Scientist: The target is a DUF2845 domain-containing protein from Pseudomonas: MRTYLMSCFALLAVCSSAEASTLRCGSQLISAGDRAFEVQQKCGAPVSQEVIGSKETFSGNYRQSEQVRIEEWIYGPDHGMYQYLRFEGGRLVRIDSKRGN

The starting minibinder is: SEERRRIVEELKRAIRSMRPYFSEEAIRRLLRLAEEYERQYSPEFLRRIRDFMRWLAQNPGASPEEQLRAGARIFGHPAVARAQMRLIAEAIQ

Predicted complex (target, then binder):
């Protein structure tokens, strides 16, 4: 029982990185769906910005596809926290917060 | 803020200590980059930039690979280290 509880706590600790739909940058908020331009206006320059890949999306006829660019922006550290922003086709789709080492 | 200014002054001192290894123009460009950093980044990140610049000043013969490893350690993230090394390299070209 205690061993499994400690294993469950370890799994919960691994899941401690948080996915959020908004991020506060000073007095402003960014949200999933925001354009990269809006994010840069509100949050300033990231400490890292890289194109990390592309993916296919389907439009109209589901046999048609488009390649969209995937970018990762990193903000922080701030009070030990890094913010990882995933952009797909220039729009923010995901925010993950993780404590640095 | 005054904390940012203090850290940026320390960053500039590290940059100036690299004069034996870089042209006067490269040093001026790095000093301008430091002023841009003050406007853009938190004090916590500015301390990491300062520490990385100090490391570069103390390791003038380091290879790009050695620089990246040190940057990854100092910034706590290899992608951040790559991004900052690129900005520094672009500033002095």
């Amino acid at each position: 029982m205690r061993t499994y509880l400690m294993s469950c706590f370890a799994l919960l600790a691994v899941c401690s990185s948080a996915e959020a739909s908004t991020l506060r940058c000073g007095s402003q908020l960014i949200s999933a769906g925001d354009r990269a331009f809006e994010v840069q206006q509100k949050c300033g320059a990231p400490v890292s910005q890289e194109v990390i890949g592309s993916k296919e999306t389907f439009s109209g006829n589901y046999r048609q596809s488009e390649q969209v660019r995937i970018e990762e922006w990193i903000y922080g550290p701030d009070h030990g926290m890094y913010q990882y922003l995933r952009f797909e086709g220039g729009r923010l789709v995901r925010i993950d917060s993780k404590r640095g080492n | 803020s005054e904390e940012r200014r203090r850290i940026v002054e320390e960053l500039k001192r590290a940059i100036r200590s690299m004069r034996p290894y870089f042209s006067e123009e490269a040093i001026r460009r790095l000093l301008r980059l430091a002023e841009e950093y003050e406007r853009q980044y938190s004090p916590e990140f500015l301390r990491r930039i300062r520490d990385f610049m100090r490391w570069l000043a103390q390791n003038p013969g380091a290879s790009p690979e050695e620089q990246l490893r040190a940057g990854a350690r100092i910034f706590g993230h290899p992608a951040v280290a790559r991004a900052q090394m690129r900005l520094i390299a672009e500033a002095i070209q």

Where is the site?

Colleague: It spans target strand residues V47 to E50, E72, I74, Y82 and Y84, and loop residues A45, P46, G76 to G80, G100 and N101. Every structure and outcome here is computed, not measured. The starting binder has no reliable placement on the target.

Scientist: Does the first binder edit, H77N, favour binding or disfavour it?

Colleague: Favours it, in the prediction, making this the incumbent. The binder now settles into place, with loop residue N77 against target Y82 and hydrogen-bonded to target Y84. A smaller side chain may fit better beside these rings.

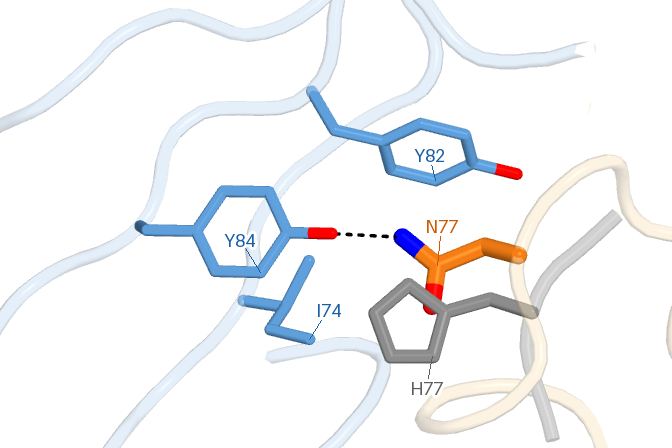
H77N, with the old side chain gray, the new one orange, and target I74, Y82 and Y84 blue. The close-ups each come from a single predicted structure, whose polar contacts are dashed; only those that persist from model to model count as bonds in the text.

Scientist: How would you rate V80L?

Colleague: Very harmful to predicted binding. In helix 5, valine nestles against target V47, I74 and Y82; with leucine, no convincing pose remains. That hydrophobic patch may lack room for a longer side chain.

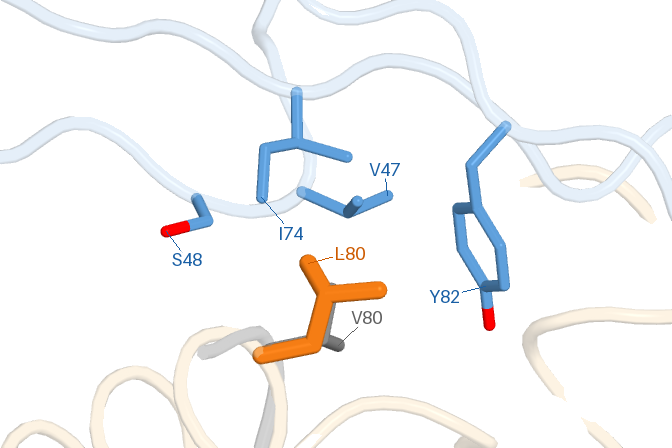
V80L overlaid on the earlier pose, beside target V47, I74 and Y82.

Scientist: Could Q40M with R86V give a tighter hold?

Colleague: No, a looser one is predicted. Binder position 40, in helix 2, grazes target A45 either way, while position 86, in helix 5, loses its light touch on target Q49. Both edits remove polar groups, but these faint contacts explain little.

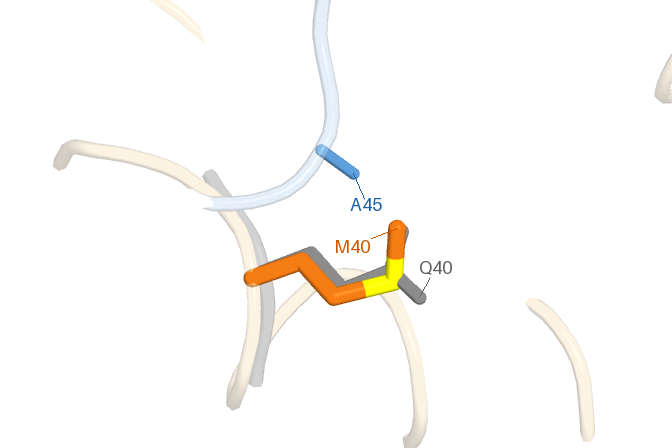
Q40M beside target A45.

Scientist: Would an A79Y variant lose grip?

Colleague: Yes, its modelled grip loosens sharply. The helix 5 alanine just brushes target S48 and I74, and tyrosine leaves the placement uncertain. Perhaps the rigid ring is too bulky here.

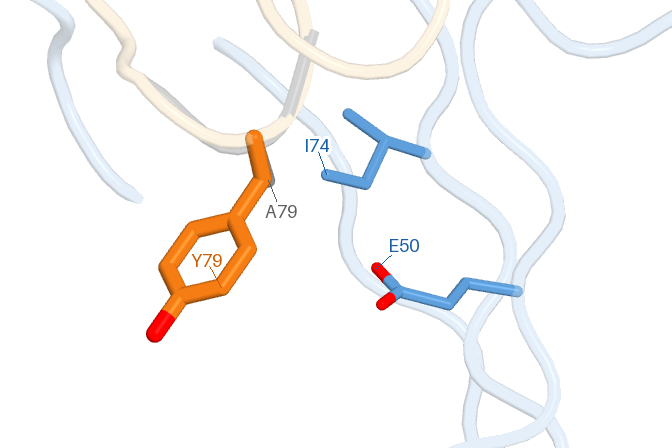
A79Y overlaid on the earlier pose, beside target E50 and I74.

Scientist: Do R82L and A83I together favour binding?

Colleague: They strongly disfavour it, by prediction. In helix 5, R82 skims target E50 and A83 rests on target S48; the variant has no dependable pose. Losing the charge near the glutamate or adding a branched side chain could be responsible.

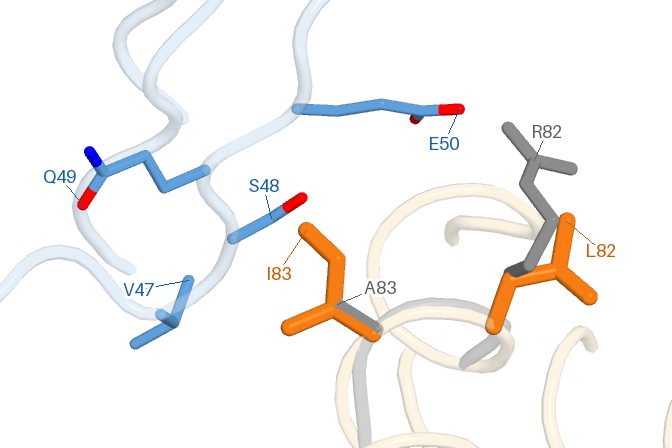
R82L and A83I overlaid on the earlier pose, along target V47 to E50.

Scientist: Rate E44L with N77V.

Colleague: Harmful, the prediction says. In helix 3, leucine keeps contact with target P77 and removes a negative charge near target D78, but loses the hydrogen bond to target H79's backbone. Binder R48 also leaves P77. V77 still touches target Y82 but cannot bond to target Y84. New links from binder A79 to target S48 and binder R86 to target E50 apparently don't compensate.

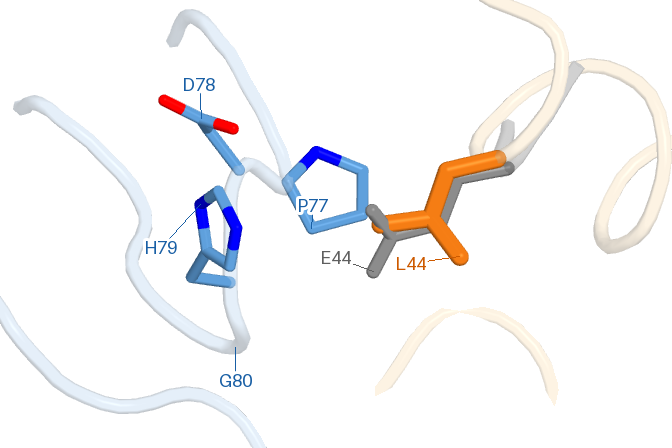
E44L beside target P77 to G80.

Scientist: Could F45M tighten the hold?

Colleague: Yes, a tighter hold is expected, and it joins the incumbent. Both side chains reach target V47 and P77 from helix 3. Now, though, binder Y41 packs against target P46, and binder E44 bonds to target G80's backbone. Flexible methionine may let its neighbours settle closer.

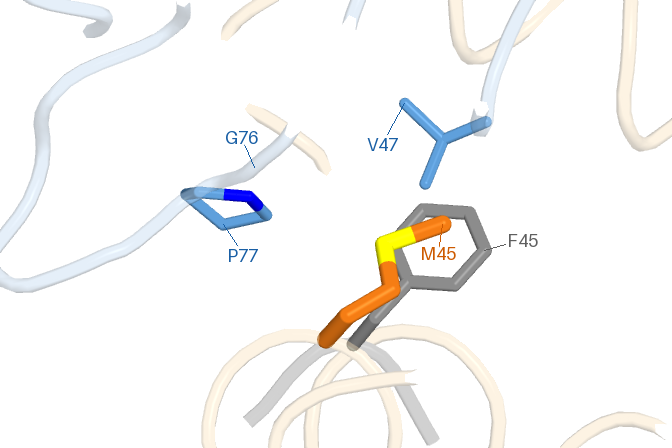
F45M beside target V47, G76 and P77.

Scientist: Would F75M cost the binder grip?

Colleague: Yes, its predicted grip loosens. This helix 4 position keeps its backbone hydrogen bond to target Y82, but binder Y41 stops packing against target P46. The ring may support the binder's shape.

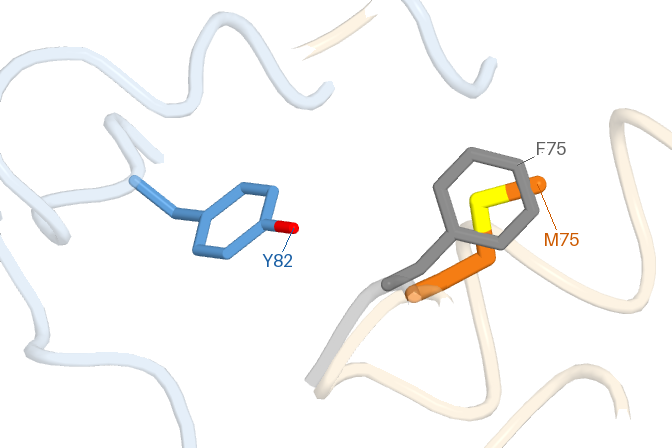
F75M beside target Y82.

Scientist: Does Y41G with G76T favour binding or disfavour it?

Colleague: Disfavours it heavily, as modelled, leaving no trustworthy pose. Both are loop positions. Y41 covers target P46 and V47 and bonds to P46's backbone, while G76 pairs backbone to backbone with target N101. Removing the ring or restricting the glycine turn could each hurt; this trial can't separate them.

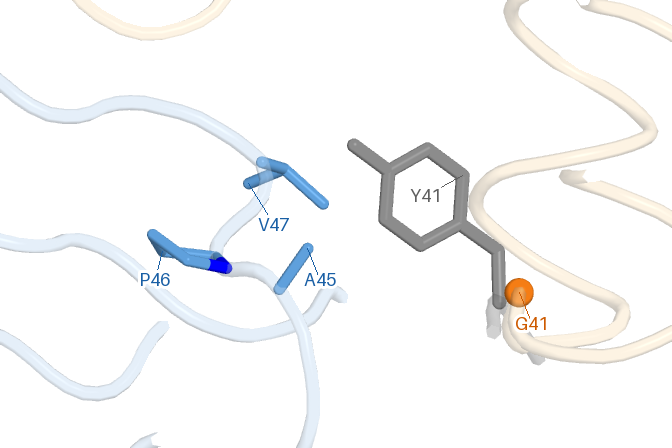
Y41G overlaid on the earlier pose, beside target A45, P46 and V47.

Scientist: How does E44A rate?

Colleague: Very harmful, by prediction. Alanine hardly reaches target P77 and loses the bonds to the target backbone at H79 and G80, while binder Y41's packing on target P46 goes too. Glutamate's reach and hydrogen bonds seem to outweigh any repulsion from target D78.

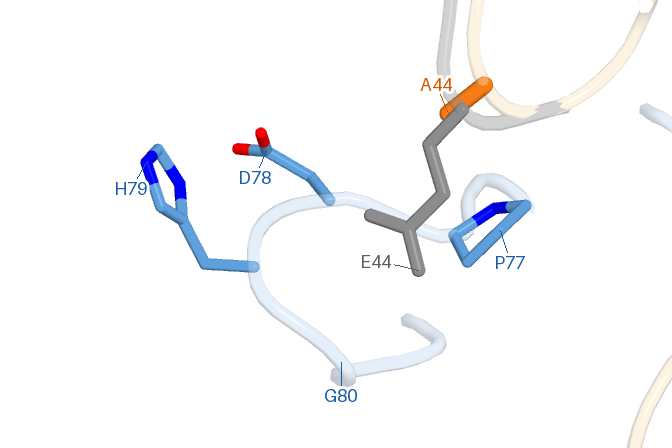
E44A beside target P77 to G80.

Scientist: Could A14V with A83F give a tighter hold?

Colleague: Yes, the computed hold tightens, and both carry forward. Where A83 meets only target S48, F83 lies across V47, S48 and Q49, and binder A79 gains a backbone bond to S48. Position 14, in helix 1, has no lasting target contact either way, so the broad ring is a plausible cause, though not tested alone.

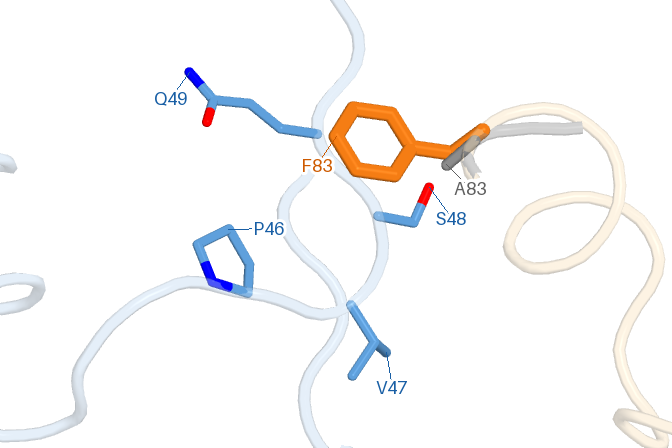
A83F along target P46 to Q49.

Scientist: Would an M45Y variant lose grip?

Colleague: Yes, a large loss is predicted. Tyrosine still meets target V47 and P77, but binder Y41 loses its packing on target P46, and binder Q84 its bond to target V47's backbone. Like phenylalanine earlier, it may hold its neighbours away.

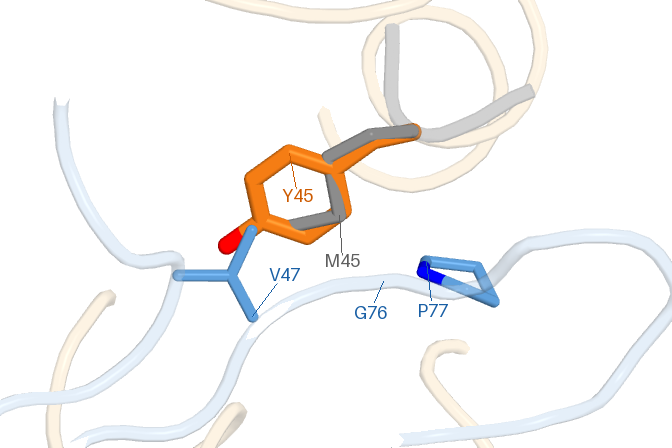
M45Y beside target V47, G76 and P77.

Scientist: Does E90R favour binding or disfavour it?

Colleague: Neither, it seems from the prediction, so the incumbent stays. This helix 5 position makes no consistent target contact with either charge. Binder Y41's packing on target P46 disappears here too, so that loss alone probably doesn't explain the earlier setbacks.

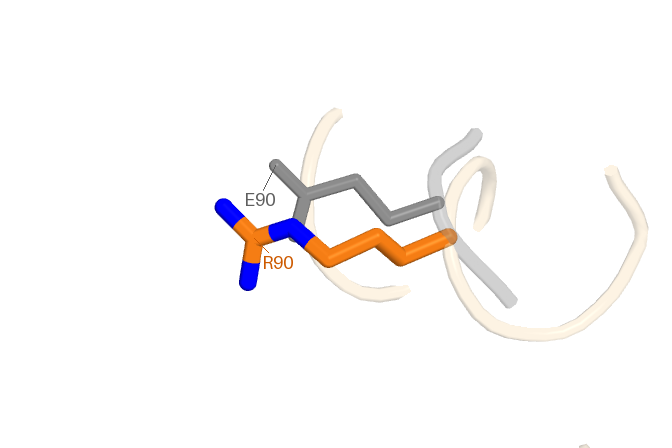
E90R, with no target residue near enough to draw.

Scientist: Rate F75Y together with Q84Y.

Colleague: Very harmful to modelled binding, with no clear placement left. In the incumbent, F75's backbone bonds to target Y82, and Q84 bonds to target V47's backbone. Either the added hydroxyl or a ring replacing the amide might disrupt the fit.

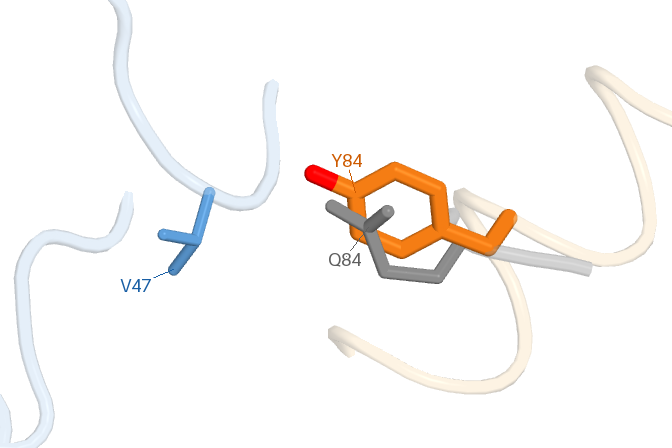
Q84Y overlaid on the earlier pose, beside target V47.

Scientist: Could R82N with F83T strengthen the hold?

Colleague: No, a far looser hold is expected, and the pose becomes uncertain. The binder gives up the arginine brushing target E50 and the ring covering target V47 to Q49. Short polar replacements probably cover too little of that strand.

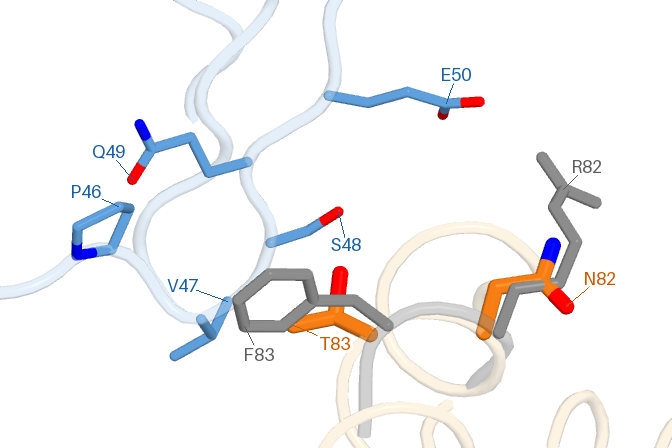
R82N and F83T overlaid on the earlier pose, along target P46 to E50.

Scientist: Would N77V with A79Q lose grip?

Colleague: No, its predicted grip tightens, making it the incumbent. Q79 keeps the backbone bond to target S48 and reaches target I74, perhaps because it flexes where tyrosine cannot. V77 stays against target Y82 without the bond to target Y84. Neither edit is isolated, but that bond looks dispensable, which casts suspicion on E44L in the earlier pairing.

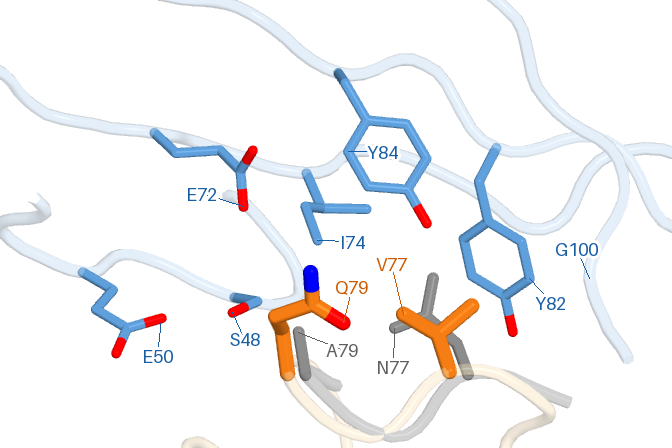
N77V and A79Q among target S48, I74, Y82 and Y84.

Scientist: Does F75L with F83V favour binding?

Colleague: It strongly disfavours predicted binding, and no reliable pose emerges. Valine probably cannot span target V47 to Q49 as F83 does. Leucine could in principle keep the backbone bond to target Y82 but, like methionine, may support helix 4 less well.

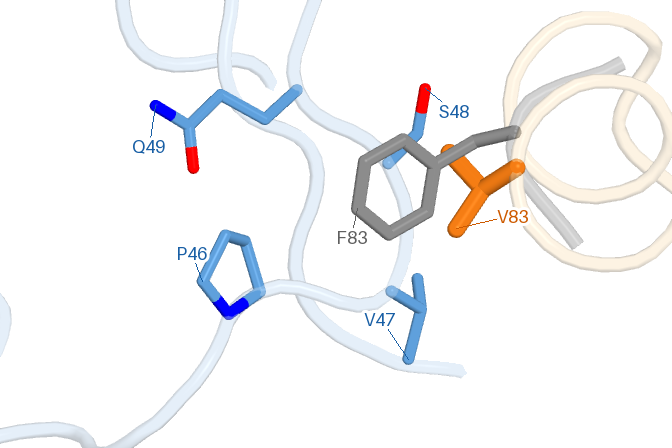
F83V overlaid on the earlier pose, along target P46 to Q49.

Scientist: Which design is best overall?

Colleague: The one carrying A14V, F45M, H77V, A79Q and A83F. Its modelled interface is confident, and its predicted binding is far better than the start's. Its sequence is: SEERRRIVEELKRVIRSMRPYFSEEAIRRLLRLAEEYERQYSPEMLRRIRDFMRWLAQNPGASPEEQLRAGARIFGVPQVARFQMRLIAEAIQ

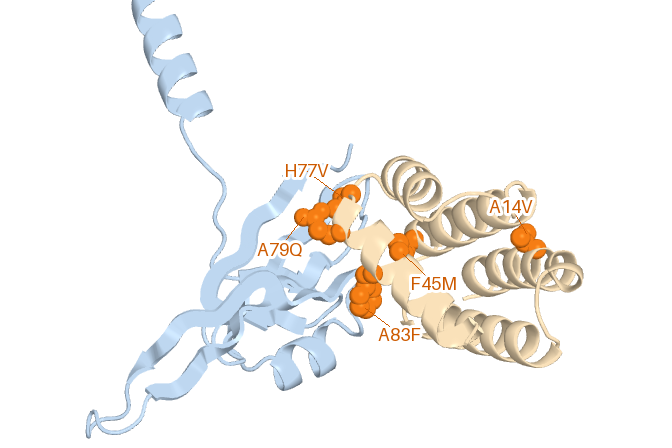
The final complex, with the target pale blue, the binder pale orange and side chains changed from the start as orange spheres.

Scientist: So what does this target want from a binder?

Colleague: The predictions favour closely fitted packing around target V47: aromatic rings at binder positions 41 and 83, flexible methionine at 45 and compact valine at 80. Binder V77 and Q79 together cover target Y82 and I74.

They also favour hydrogen bonds to the target's backbone, from binder Y41, E44, G76, Q84 and R86, and a salt bridge from binder R82 to target E50, though most of these are changed only in pairs. In the binder, keep E44 despite the nearby negative charge, and keep F75. Avoid rings at 45, tyrosine at 79, leucine at 80 and small side chains at 44 or 83.